# A nanobody against Paracoccaceae succinate dehydrogenase

A loop glycine, with no side chain to shield its backbone, is the most distinctive residue of this site on succinate dehydrogenase from Paracoccaceae. Beside it lies a largely hydrophobic surface of loops and helices, dotted with lysines.

The target, possibly a single domain of the protein: MRALVSIVALTGLCACQMSAPLQQSAEEAARGQAKTVVNTVVESKMPGLNAAPVTDCIIDNASMNEVFTIAKAAVTGIDDSTVSTVMDIAKRPDTVTCIAKNKLGLN

The starting nanobody: QVQLVESGGGLVQPGGRLRLSCAASGFTSGIGISQWYRQSPGTERELVAAIMSFGAVIDYGDSVKGRFTISRDNAKTTVYLEMNSLKPEDTATYYCSATSRRTTYWGRGTQVTVSS

Predicted complex (target, then binder):
Amino acid sequence: MRALVSIVALTGLCACQMSAPLQQSAEEAARGQAKTVVNTVVESKMPGLNAAPVTDCIIDNASMNEVFTIAKAAVTGIDDSTVSTVMDIAKRPDTVTCIAKNKLGLN
Amino acid sequence: QVQLVESGGGLVQPGGRLRLSCAASGFTSGIGISQWYRQSPGTERELVAAIMSFGAVIDYGDSVKGRFTISRDNAKTTVYLEMNSLKPEDTATYYCSATSRRTTYWGRGTQVTVSS
């Protein structure tokens, strides 16, 4: 009973793990870029709210496609369509609840 | 000198309507969230309605849903409460509230009385 069992176990583990880390890394990078863009929009469009928790609420309630679209604006520049996308996400019921919970201490 | 001033309260018959206004002044950082609360003698103050500065309605109290509407006029820094189909149970002092950053400010209240 020599080396055959060890080779199969190693091959299976390596294949599964390599795919997941690359996709997670791309999504994390896009969220970071999108966060910078969203924070800029929040600071200019939402006076009277604390930008950091509002930004987090918006990112947390964006689809992954919306995150990538917003993240592109960090390179291409913020335009009216970027602002509209951020504001549309901000107006979602779940985003509004998230913002209110962080500002008002709602239970 | 932050100030919130309610107006538009009064005596009205059941089934009537009123429009409350809350004029805000002195907010240097802007208003993030505006609210209406009400309180009857011997009860706790209860949320009536709340709205974000960007126009999204946060919530209505269960007893006023479908009858009351919160709105705001960004040009005048004024928040409104349209009250329709008024009932005797709506009798209370109505308070305007505004949160700017982390600080919540209150108005002095306006009386609404619904009676035959």
């Amino acid at each position: 009973m020599r080396a055959l069992v060890s080779i199969v176990a190693l091959t299976g583990l390596c294949a599964c793990q390599m795919s997941a880390p690359l996709q997670q890394s791309a999504e994390e990078a896009a969220r970071g870029q999108a966060k910078t863009v969203v924070n800029t929009v929040v600071e200019s469009k939402m006076p009277g709210l604390n930008a950091a928790p509002v930004t987090d609420c918006i990112i947390d309630n964006a689809s992954m496609n919306e995150v990538f679209t917003i993240a592109k604006a960090a390179v291409t520049g913020i335009d009216d369509s970027t602002v509209s996308t951020v504001m549309d996400i901000a107006k979602r019921p779940d985003t509004v609840t998230c913002i209110a919970k962080n500002k008002l201490g709602l239970n | 000198q932050v100030q919130l001033v309610e107006s538009g309260g009064g005596l009205v018959q059941p089934g009537g309507r009123l429009r409350l206004s809350c004029a805000a002044s002195g907010f240097t950082s802007g208003i993030g969230i505006s609210q209406w609360y009400r309180q009857s003698p011997g009860t706790e103050r209860e949320l009536v309605a709340a709205i974000m500065s960007f126009g999204a309605v946060i919530d209505y109290g269960d007893s006023v849903k479908g009858r009351f509407t919160i709105s705001r006029d960004n040009a005048k820094t004024t928040v409104y409460l349209e009250m329709n189909s008024l009932k005797p149970e709506d009798t209370a002092t109505y308070y305007c509230s505004a949160t700017s950053r982390r600080t919540t400010y209150w108005g002095r209240g306006t009386q609404v009385t619904v009676s035959s």

Residues are numbered sequentially along each chain, not by an antibody scheme. All structures and binding effects here are computed predictions, not laboratory measurements.

Initially, binder S29 and R101 form backbone hydrogen bonds with that glycine, target G48. Binder I33 lies against target L49, K103 and L104, while M52, F54 and I58 of the nanobody's CDR2 meet the helices. Every change is made in the nanobody, and each variant is compared with the working design, the best so far.

## The helical surface and the glycine loop

What does V57G do, given that this CDR2 valine only grazes target V96?

The variant ranks far worse and cannot be placed reliably on the target. So light a contact hardly explains this, but glycine may loosen CDR2.

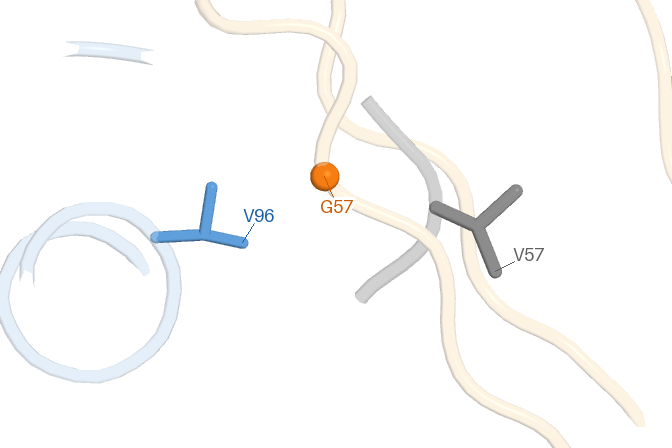
V57G near target V96, overlaid on the earlier pose, with the old side chain gray, the new residue orange and the target blue. In every panel, a dashed line is a polar contact in that particular model; a bond that most other predictions lack is treated as absent in the text.

How does R101Y fare in CDR3, where arginine hydrogen-bonds with target G48 and K103?

It is a better predicted binder and becomes the working design. Tyrosine keeps the backbone pairing, adds another hydrogen bond to the G48 backbone and rests against target G48, L49 and N50, although it and binder I33 lose their hold on K103. A flat ring probably suits this open stretch of backbone.

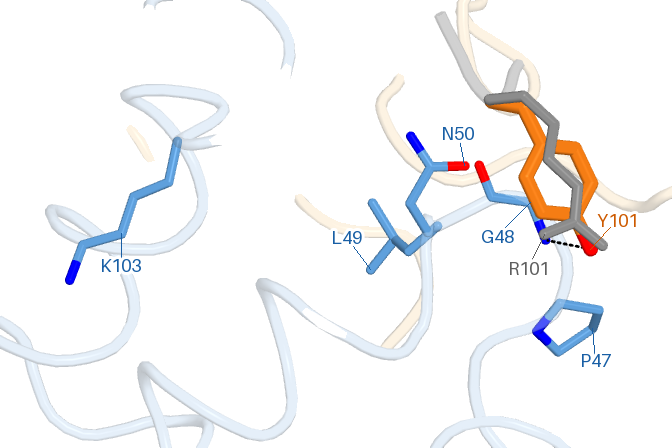
R101Y beside target P47, G48, L49, N50 and K103.

What follows from M52L+Y101R, which replaces a methionine lying on target V96 and I99 and the tyrosine covering the glycine loop?

The pair underperforms in silico. Leucine keeps the methionine's partners and adds target L49, while arginine retains only the backbone pairing with G48. Losing the ring could account for the decline, leaving leucine's own effect unclear.

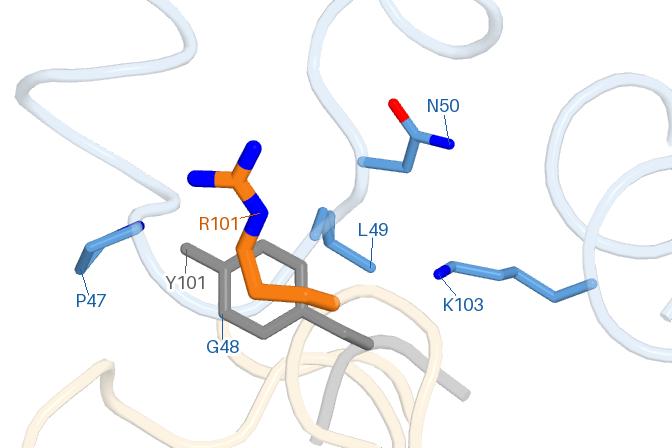
Y101R beside target G48, L49, N50 and K103.

And T99V+Y101R, which exchanges the same tyrosine along with a threonine brushing target G48?

This variant ranks worse. Valine makes only glancing contact with target G48 and L104, apparently too little to offset the tyrosine's lost packing and hydrogen bond.

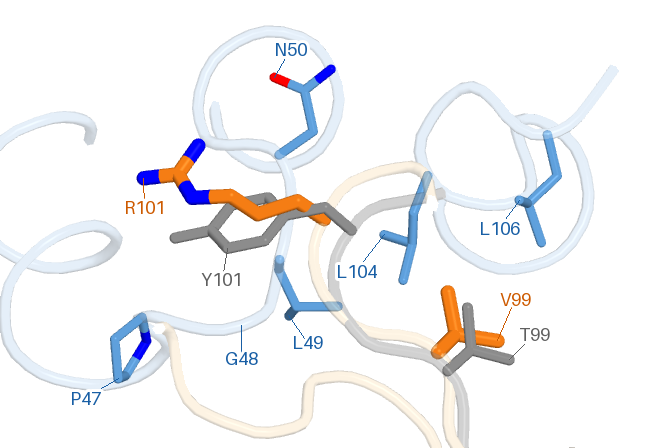
T99V+Y101R near target G48, L49, N50 and L104.

## CDR1 and the hydrophobic patch

What happens with I33R+Y101L, when the isoleucine now just skims target L49 and the tyrosine covers G48 to N50?

The variant is a far poorer predicted binder, with no dependable pose. A charge near hydrophobic residues, the missing ring, or both could be responsible.

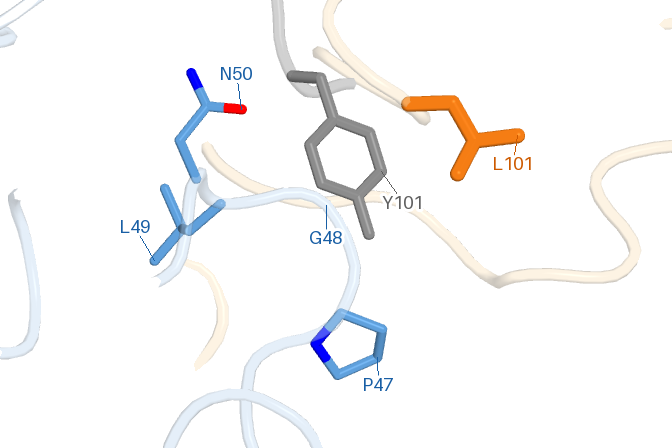
Y101L overlaid on the earlier pose, near target P47, G48, L49 and N50.

How does I33L compare, swapping that light touch on target L49 from isoleucine to its isomer?

It is predicted to bind more weakly. Leucine reaches target L49, L104 and L106, but only faintly. These contacts do not explain the decline; isoleucine's branching near the backbone may better support CDR1.

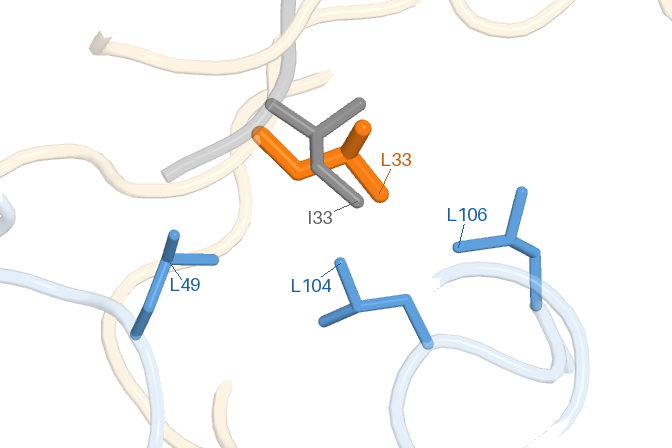
I33L near target L49, L104 and L106.

What of I31V+F54L, where the isoleucine brushes target P47 and G48, and the phenylalanine nestles among target M46, L49, M87, A90 and K91?

The pair ranks far worse and yields no trustworthy pose. Leucine may underfill the space the ring occupies, though I31V could also contribute.

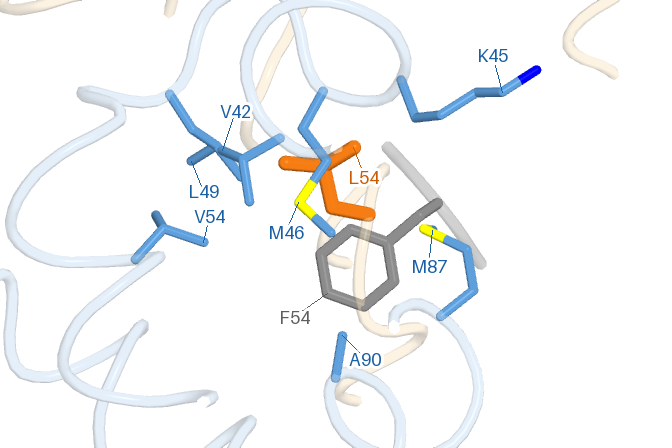
F54L overlaid on the earlier pose, among target residues including M46, L49, M87 and A90.

What does G30S+F54M do to the same phenylalanine site and to a glycine skirting target P47 and G48?

It underperforms by a wide margin in silico, and its placement is uncertain. Flexible methionine may be a poor substitute for a rigid ring, or serine may disturb the CDR1 backbone.

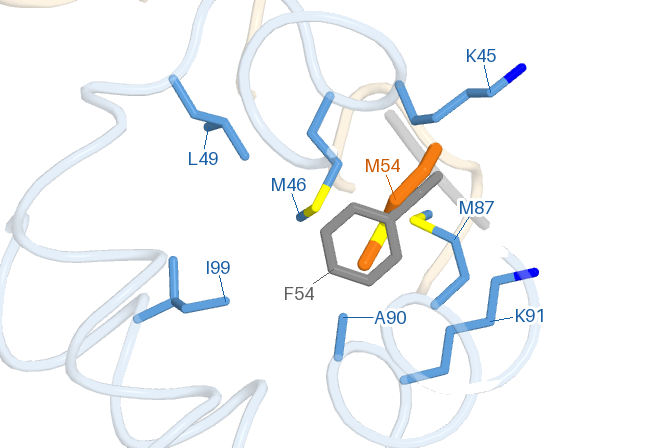
F54M among target residues including M46, L49, M87, A90 and K91.

How does G32Q fare, at a glycine in faint contact with target P47, G48 and L49?

Predicted binding is far weaker, and no reliable pose emerges. The position probably needs glycine's small size or its backbone freedom.

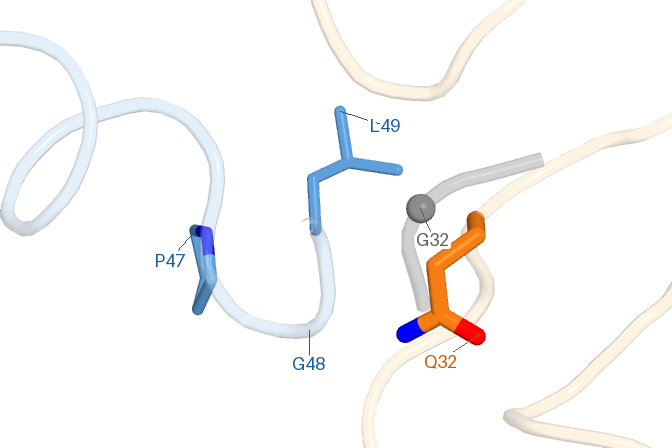
G32Q beside target P47, G48 and L49.

## CDR2 and CDR3 across the site

What comes of S100D, which puts an acid where a CDR3 serine lightly meets target G48?

The variant ranks far worse. Aspartate still grazes G48, but neighbouring binder Y101 loses its additional hydrogen bond to that backbone, suggesting that position 100 helps to seat the tyrosine.

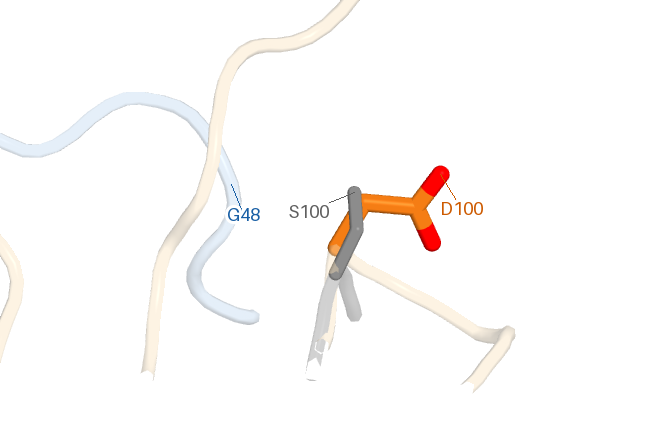
S100D near target G48.

What about M52E+V57T, with the methionine resting on target V96 and I99 and the valine skimming V96?

This is a much poorer predicted binder, lacking a well-defined pose. Burying glutamate against hydrophobic side chains is a plausible cost, although its effect cannot be separated from the threonine's.

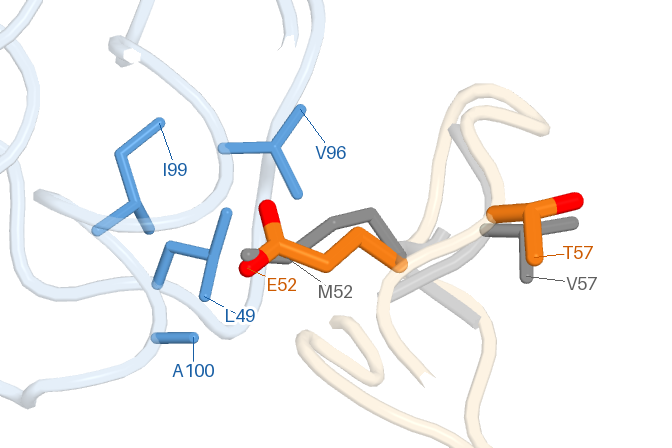
M52E+V57T overlaid on the earlier pose, near target L49, V96, I99 and A100.

How does V57Y+Y101V do, changing the valine at the edge of target V96 and the tyrosine on the glycine loop?

It ranks far worse. Y57 scarcely reaches V96, and V101 keeps only the backbone pairing with target G48. Binder F54 gains contact with target I99, but this seemingly cannot make up for uncovering the loop.

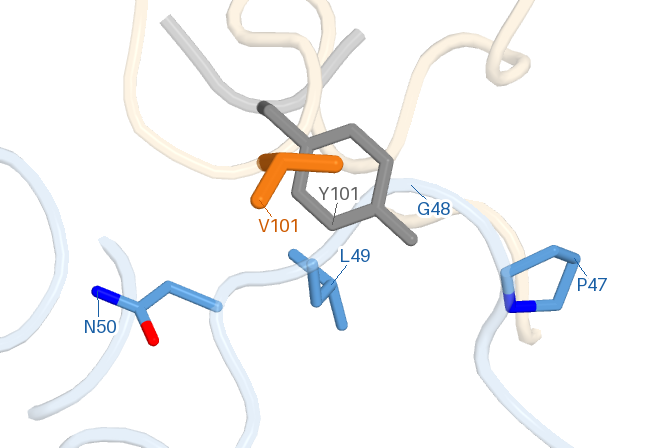
Y101V beside target P47, G48, L49 and N50.

What results from M52L+F54D, altering both the contact with target V96 and I99 and the ring beside target M46 and M87?

The variant is predicted to bind far more weakly and has no credible pose. Aspartate in a hydrophobic patch is the likelier cause, since an earlier variant with M52L keeps its pose.

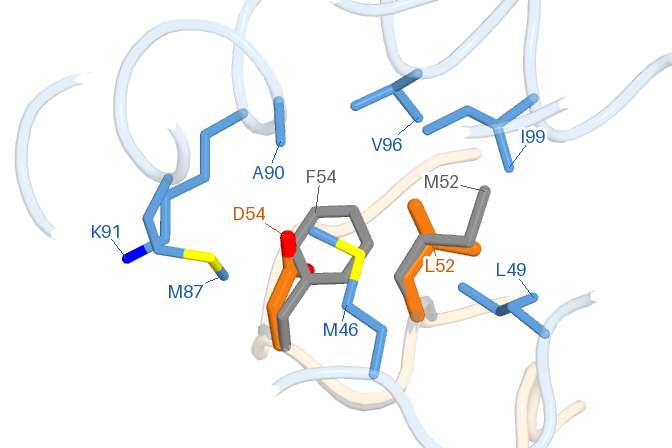
M52L+F54D overlaid on the earlier pose, near target M46, L49, M87, V96 and I99.

And S100R, which brings a positive charge to the serine's marginal contact with target G48?

It underperforms in silico. Arginine only brushes G48, and binder Y101 again loses its additional hydrogen bond. Since both charges do this, serine's compact size may be what matters.

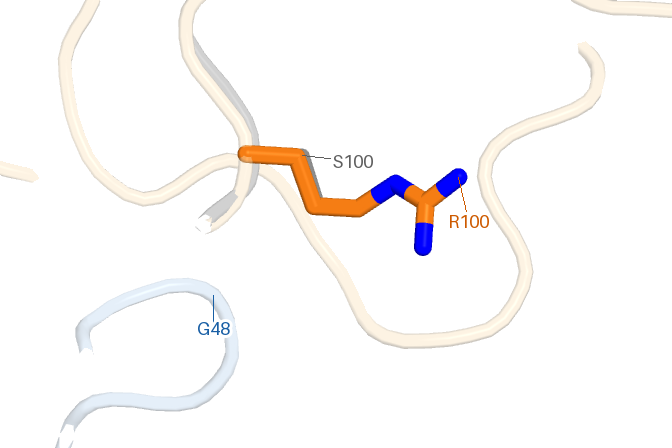
S100R near target G48.

What does I58T+T104E do, when the CDR2 isoleucine sits against target V96 and the CDR3 threonine has no lasting target contact?

The pair outperforms the working design in silico and takes its place. T58 touches target V96 and A100 lightly, while E104 forms a salt bridge with target K103. That lysine also gains packing from binder I33 and a hydrogen bond from binder Q35. Binder S53 now hydrogen-bonds to the target P47 backbone, and Y101 gives up target N50. Charge pairing is a plausible source of the gain, but neither change is tested alone.

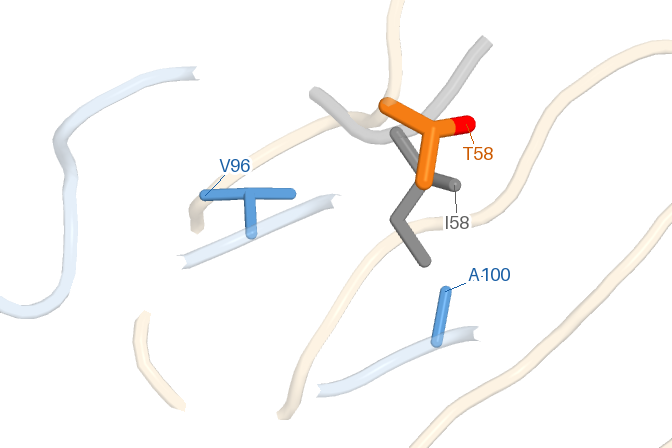
I58T near target V96 and A100.

How does G32A+S53K fare, with the glycine skirting target P47 to L49 and the serine hydrogen-bonded to P47 and resting against it?

The variant ranks far worse, with no reliable placement. Both changes add bulk close to the target loop, so crowding is a likely reason, perhaps alongside loss of the serine's hydrogen bond.

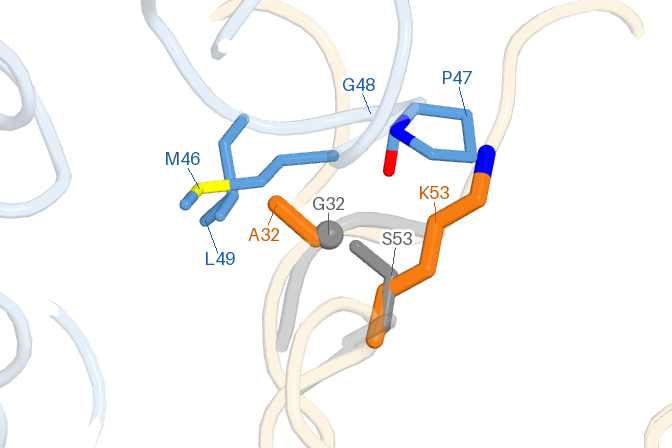
G32A+S53K overlaid on the earlier pose, near target M46, P47, G48 and L49.

## The interface as a whole

The best design carries I58T+R101Y+T104E. It is a far better predicted binder than the starting nanobody, and its interface is modelled with confidence.

Its sequence: QVQLVESGGGLVQPGGRLRLSCAASGFTSGIGISQWYRQSPGTERELVAAIMSFGAVTDYGDSVKGRFTISRDNAKTTVYLEMNSLKPEDTATYYCSATSYRTEYWGRGTQVTVSS

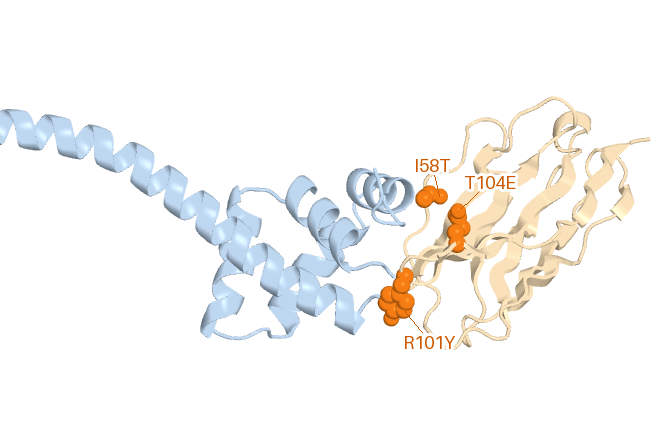
The final complex, with the target pale blue, the binder pale orange and the side chains that differ from the start as orange spheres.

Along the target's glycine loop, the predictions favor a tyrosine at binder position 101, able both to cover G48 and L49 and to hydrogen-bond to the backbone. They also favor small binder residues nearby: G32, S53 and S100.

On the helices, they favor hydrophobic side chains, with binder M52 against target V96, I99 and A100, and the F54 ring in the patch around target M46 and M87. Every variant lacking that ring ranks far worse, though each carries a second change. At target K103, the favored arrangement is an acidic binder E104 supported by Q35 and I33, seen only together with T58.

The predictions argue against charges facing the hydrophobic surface and added bulk at the small positions beside the glycine loop. They also suggest care with residues in only light contact, since replacing binder G32, V57 or S100 alone can carry a large predicted cost.